User: How can a nanobody grip a site where aromatic rings, charged side chains and backbone polar groups lie close together? The target is the bacterial integron cassette protein Hfx-Cass5, or a domain of it.

Target: MRLTANIKQPDSEVKRLMIYDSEDGVYLFGYDKETDSNAIWDSWFEKVEYAIVASLEYGIDQTDWKEIPDPLENCQHDWIAPVRVKGREIGKPEWGKLEKLVNGKWIDL

Starting nanobody: QLQLVESGGGLVQAGGSMRLSCAASRNISNYPVGWHRQAPGKQRELVAKISNRNTYYADSVKGRFTISRDNTKNTVYLQMNSLKVEDTAVYYCAATIAMSSERYWGQGTQVTVSS

Expert: It has to cover the rings without leaving buried polar groups unpaired. All structures and binding effects here are computed rather than measured, and may be mistaken. Numbering runs sequentially along each chain, not by an antibody scheme.

User: With the starting design as the current lead, does N30Y/K49N weaken binding?

Expert: Yes, it is predicted to. Binder N30 in CDR1 only grazes target D42, while binder K49 in CDR2 forms a salt bridge with target D24 and rests against target W44. The new design has no reliable placement. Losing the positive charge may matter, but the two changes cannot be separated.

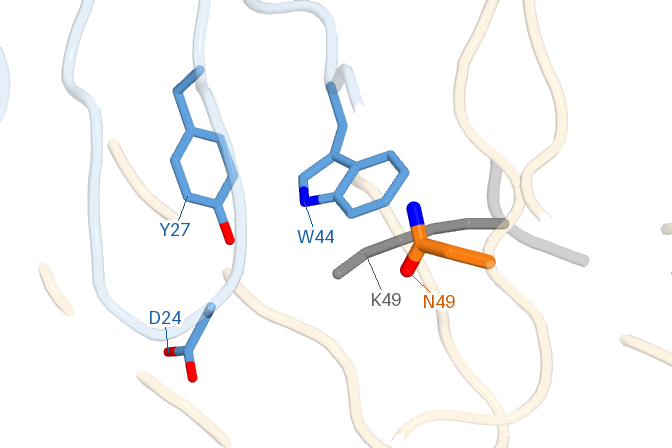
K49N near target D24, Y27 and W44, with the old side chain gray, the new one orange and target residues blue. Only one of the repeated predictions is pictured each time, with dashes for its possible hydrogen bonds; only those that persist from model to model count as bonds in the text.

User: Would you expect N54T to help the binder engage the target?

Expert: No, it should hinder engagement. Binder N54 in CDR2 touches target S43 and hydrogen-bonds to the target backbone at W44. Threonine's contacts are uncertain, but its shorter, branched side chain may not reach that backbone.

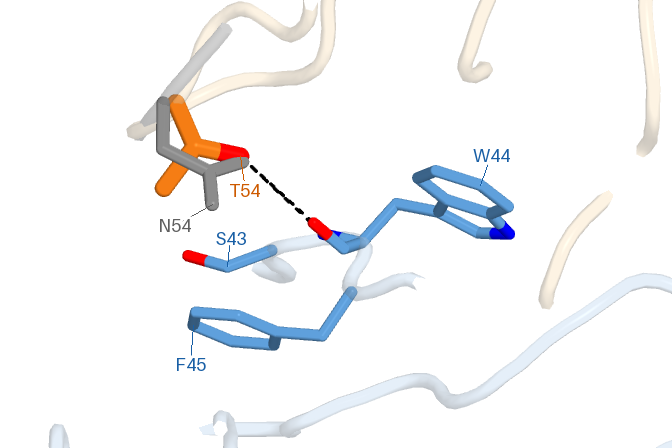
N54T beside target S43, W44 and F45.

User: In what direction, if any, would S51I move binding?

Expert: Downward, by prediction. Binder S51 in CDR2 nestles against target D42 and S43, hydrogen-bonding to the D42 backbone. Isoleucine adds bulk and has no hydroxyl, which may explain why no dependable pose emerges.

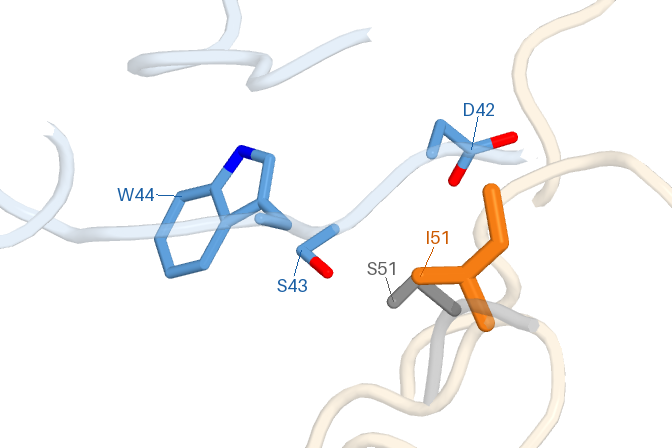
S51I laid onto the current lead's pose, with target D42, S43 and W44.

User: How does N54S look for binding?

Expert: Poor; predicted binding deteriorates, and the placement is unclear. Serine is polar and unbranched, so with threonine also faring worse, the bond to the target's W44 backbone may depend on asparagine's longer amide.

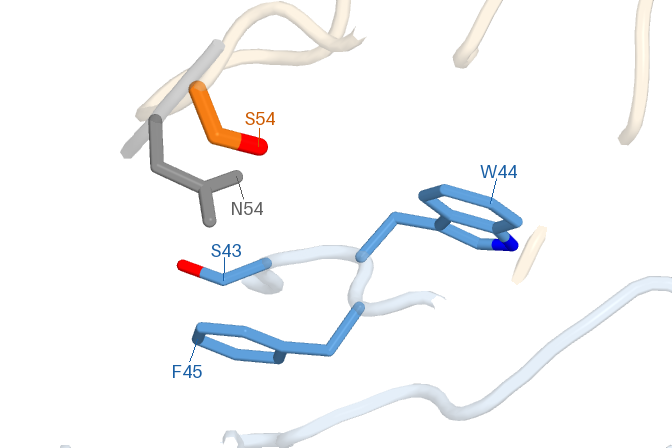
N54S beside target S43, W44 and F45.

User: In which direction does S51V push binding?

Expert: Downward in the model, with no settled pose. Valine is smaller than isoleucine, but it would still put a branched hydrocarbon where serine meets the polar backbone of target D42.

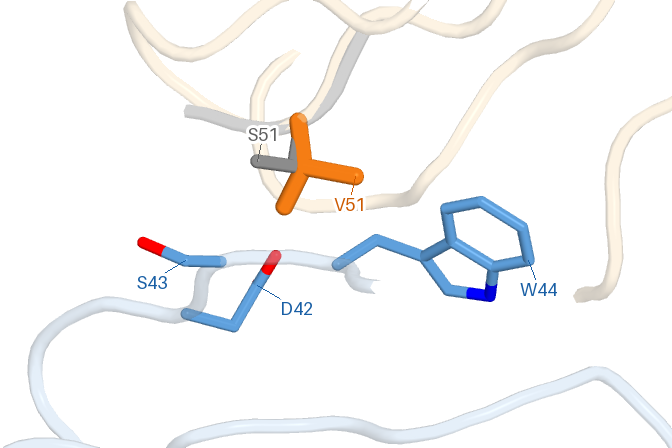
S51V laid onto the current lead's pose, with target D42, S43 and W44.

User: Does S51L make the binder stickier?

Expert: No, it is expected to be less sticky, and its contacts are unresolved. Leucine branches farther from the main chain, so early branching alone probably doesn't explain the trouble beside target D42 and S43.

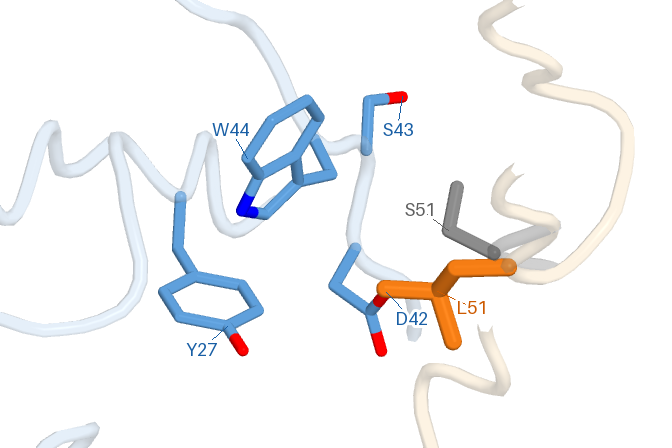
S51L laid onto the current lead's pose, with target Y27, D42, S43 and W44.

User: Does N52L/Y56E weaken binding?

Expert: Yes, computed binding drops. In CDR2, binder N52 lies against target W41 and hydrogen-bonds to the target's D42 backbone. Binder Y56 covers target W44 and E46, hydrogen-bonding to the latter. Glutamate could repel E46, but with two changes and no trustworthy pose, the cause stays open.

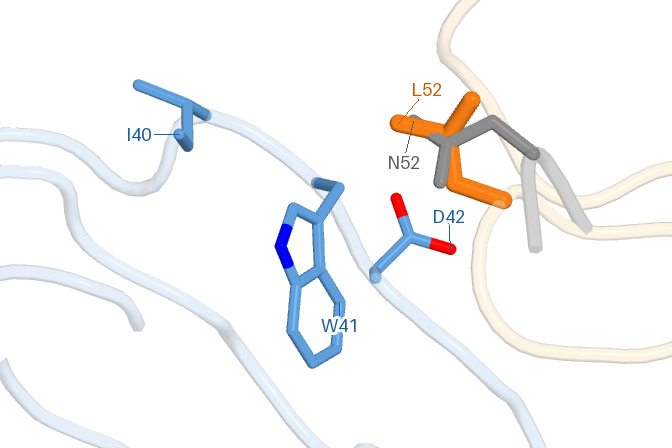
N52L laid onto the current lead's pose, with target I40, W41 and D42.

User: Would you expect K49E/N52T to help engagement?

Expert: No, it should hinder it. The design cannot be placed with confidence. Glutamate would turn the attraction to target D24 into repulsion, and threonine may lose asparagine's bond to the target's D42 backbone. Either could contribute.

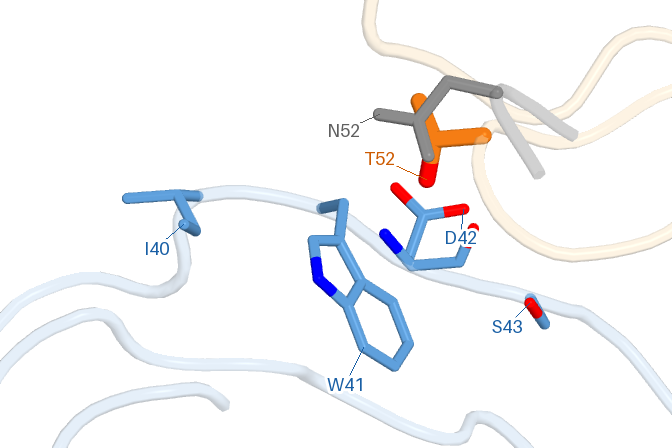
N52T laid onto the current lead's pose, with target I40, W41, D42 and S43.

User: In what direction, if any, would S51R/S100D move binding?

Expert: No real direction; predicted binding stays put, as does the current lead. The pose shifts, though. Binder position 51 leaves target D42 and S43 to lie against W44. In CDR3, binder S100's hydrogen bond to target R88 gives way to one from the D100 backbone. Binder L46 and K49 lose target W44, binder N52 moves from target W41 to W44, and binder M99 gains target A39 and I40. These exchanges may roughly cancel.

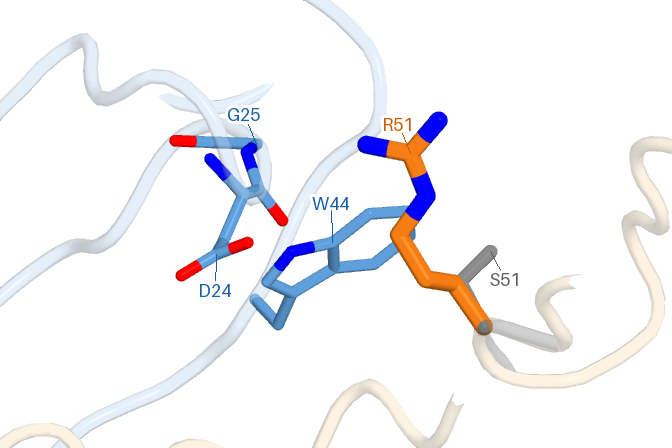
S51R with the old binder laid onto the new pose, near target D24, G25 and W44.

User: How does K49Y look for binding?

Expert: Poor; modelled binding declines, with no clear pose. Tyrosine could in principle lie against target W44, but it cannot replace lysine's salt bridge to target D24. Every replacement at this position so far removes the positive charge, a plausible shared cause.

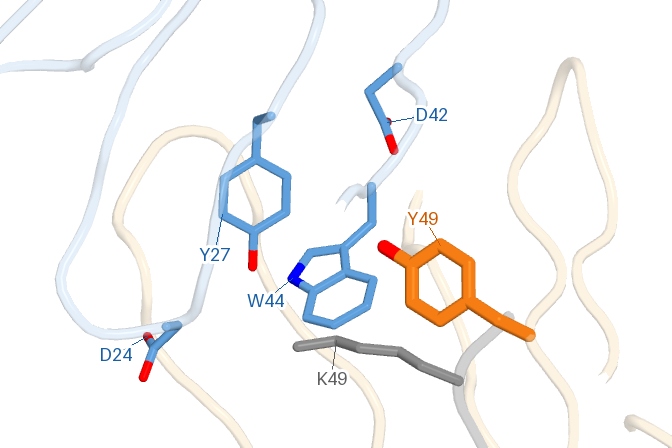
K49Y among target D24, Y27, D42 and W44.

User: In which direction does Y56K push binding?

Expert: Downward, the prediction says, and the new contacts are uncertain. Lysine might seem a good partner for target E46, yet designs with either charge here fare worse. That suggests tyrosine's ring against target W44 matters more than charge.

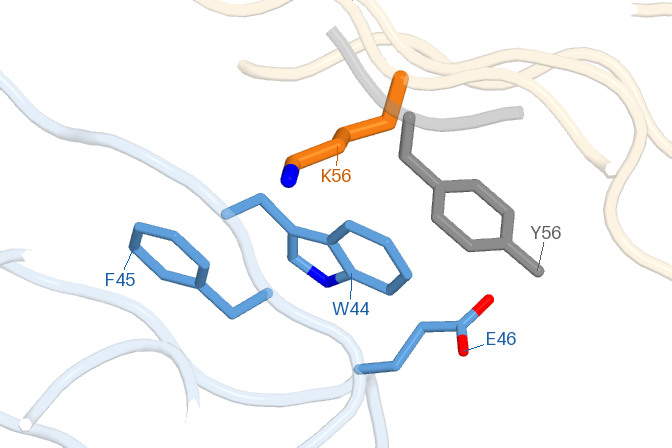
Y56K beside target W44, F45 and E46.

User: Does P32L/S100K make the binder stickier?

Expert: No, less sticky by prediction, and without a reliable pose. Binder P32 in CDR1 sits against target Y27, and binder S100 hydrogen-bonds to target R88. Leucine may reshape the loop and lysine may repel R88, but neither effect is isolated.

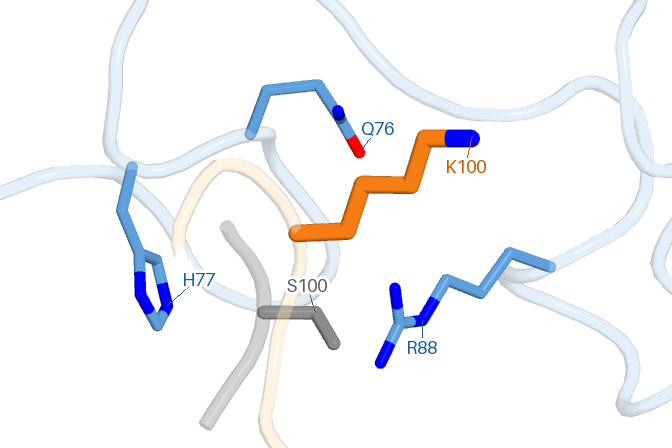
S100K near target Q76, H77 and R88.

User: Does R103K weaken binding?

Expert: No, it strengthens predicted binding and becomes the current lead. Binder R103 in CDR3 forms a salt bridge with target D24, which lysine hardly reaches. Meanwhile, binder S51 trades target D42 for contact with W44 and a hydrogen bond to its backbone. Binder P32 also gains target W44, and binder R53 loses its backbone pairing with target D42. The local contact doesn't explain the gain; resettling around W44 might.

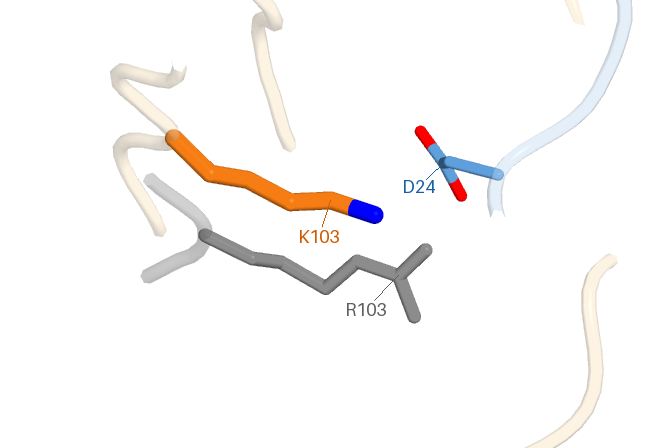
R103K beside target D24.

User: Would you expect N52R/M99A, added to that design, to help engagement?

Expert: Yes, it should help greatly, and both changes join the current lead. Beforehand, binder N52 hydrogen-bonds with target D42 and S43; arginine instead lies against target W41, where its flat, charged group may suit the indole ring. In CDR3, binder M99 touches target F29, A39, W41 and D78. Alanine keeps F29, D78 and the backbone pairing with target H77, and adds a hydrogen bond to H77 as binder A98 loses one. The smaller residue may free W41 for arginine, but the credit belongs to the pair.

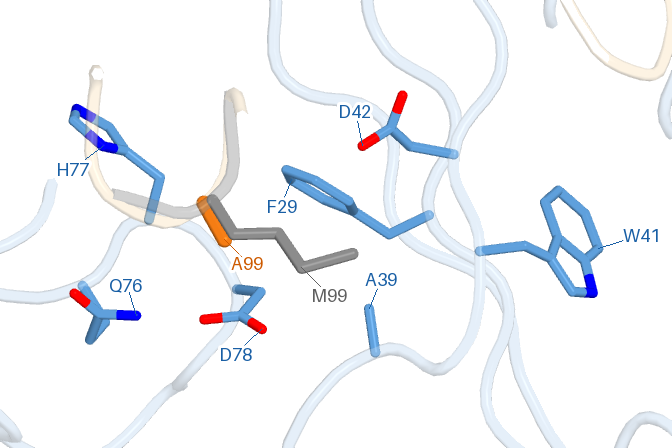
M99A among target F29, A39, W41, D42, Q76, H77 and D78.

User: In what direction, if any, would S101G move binding?

Expert: Upward in the model, so it too enters the current lead. Binder S101 in CDR3 only brushes target H77 and R88, and glycine just brushes H77. Elsewhere, binder R52, N54 and A98 gain contacts with target S43, E46 and D42, respectively, while CDR1 loses contacts with target Y27, W41 and D42. Glycine's backbone freedom may let the loops settle differently.

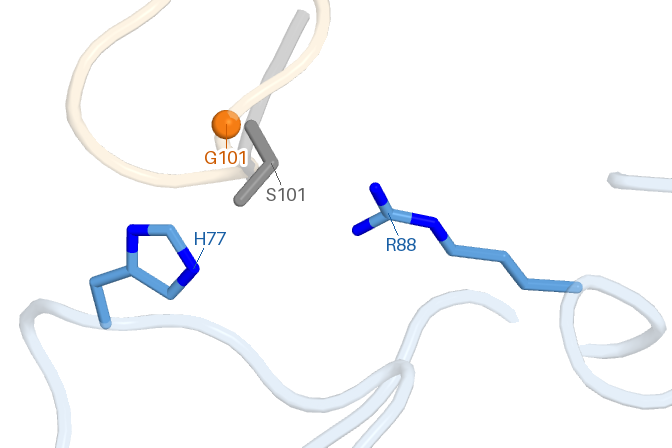
S101G near target H77 and R88.

User: How does R52G look for binding?

Expert: Poor; predicted binding deteriorates. Binder R52 lies along target W41 and S43, with its backbone hydrogen-bonded to S43, whereas glycine makes no lasting contact. Binder S51 also loses target S43, and binder N54 its bond to target E46. Arginine therefore seems both to cover target surface and to steady CDR2.

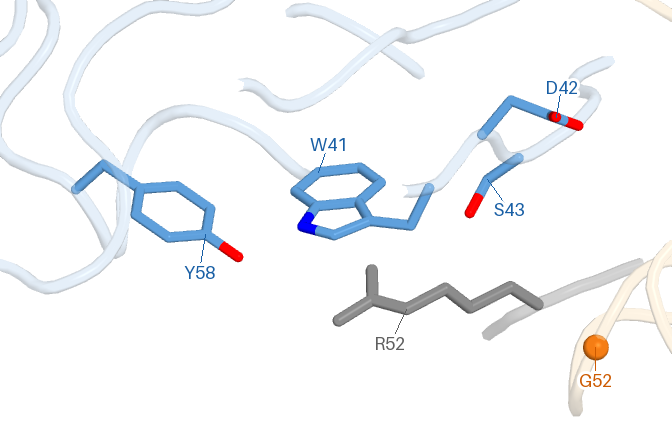
R52G near target W41, D42, S43 and Y58.

User: In which direction does E102M push binding?

Expert: Nowhere much, as computed, and the current lead keeps glutamate. Binder E102 in CDR3 forms a salt bridge with target R88 and touches target W95. Methionine lies against both, so flexible nonpolar contact may make up for the lost charge pair.

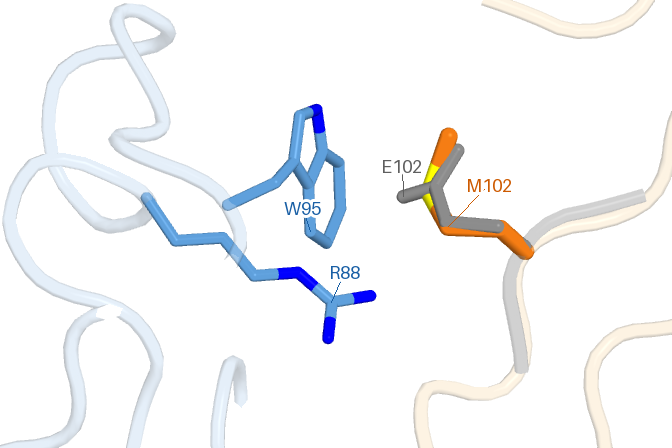
E102M beside target R88 and W95.

User: Does E102W make the binder stickier?

Expert: No, it is predicted to be far less sticky, with no convincing pose. Since methionine is tolerated, losing the salt bridge is unlikely to be the whole reason. A broad, rigid indole probably fits badly beside target R88 and W95.

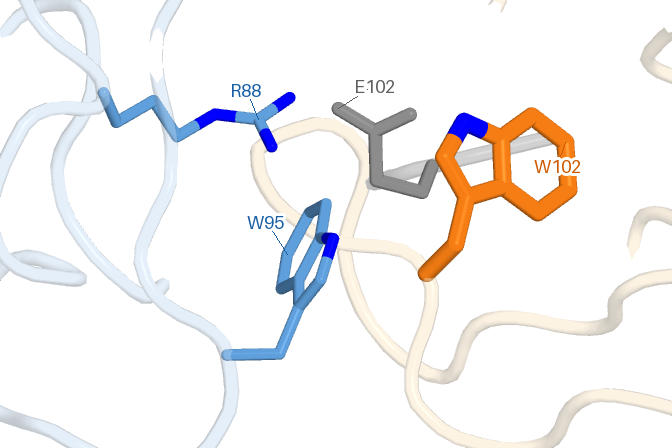
E102W beside target R88 and W95.

User: Does N54V weaken binding?

Expert: Yes, predicted binding falls sharply. In the current lead, binder N54 touches target F45 and hydrogen-bonds to target E46 and the W44 backbone. Valine keeps only F45. Binder L46 also loses target W44, and binder S51 and R52 lose contacts with target S43, though binder R53 gains one. Together with serine and threonine, this points to the amide as an anchor for CDR2.

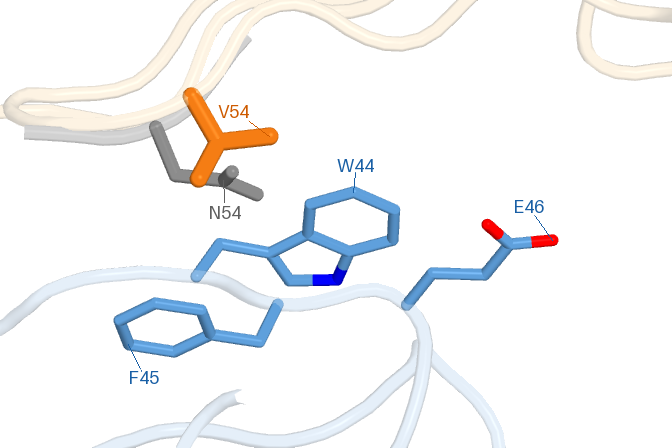
N54V beside target W44, F45 and E46.

User: Which design ranks best overall?

Expert: The one carrying N52R/M99A/S101G/R103K. It has a confidently modelled interface and is predicted to bind far better than the start.

Its sequence: QLQLVESGGGLVQAGGSMRLSCAASRNISNYPVGWHRQAPGKQRELVAKISRRNTYYADSVKGRFTISRDNTKNTVYLQMNSLKVEDTAVYYCAATIAASGEKYWGQGTQVTVSS

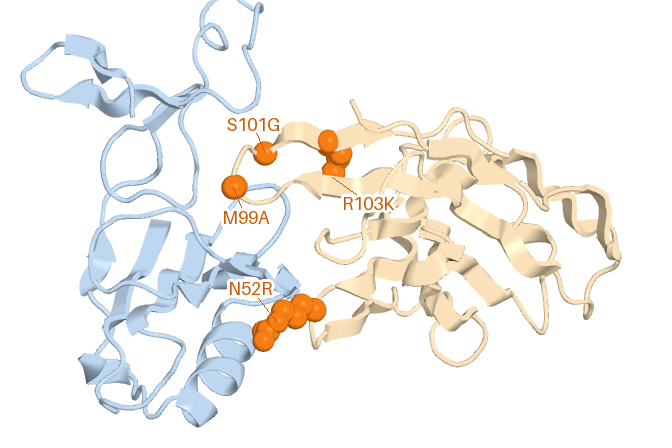
The whole final complex, target pale blue and binder pale orange, with side chains that differ from the start as orange spheres.

User: What does this target want from a binder?

Expert: The predictions favor CDR2 lying along the target from W41 to E46, with binder P32, L46, K49, S51 and Y56 gathered around target W44. On the binder, they favor lysine at 49, serine at 51 and asparagine at 54, the latter two bonding to target backbone. They also favor arginine at 52 against target W41 and tyrosine's ring at 56, while binder R53 pairs with target E57.

In CDR3, they favor small residues: alanines at 98 and 99, whose backbones bond to target H77, and glycine at 101. Binder position 102 takes a flexible glutamate or methionine against target R88 and W95, and 103 prefers lysine to arginine despite the lost salt bridge.

They argue against binder changes that remove the positive charge at 49, put branched hydrocarbons at 51, leave 52 without a side chain, replace the amide at 54, put a charge at 56 or place tryptophan at 102.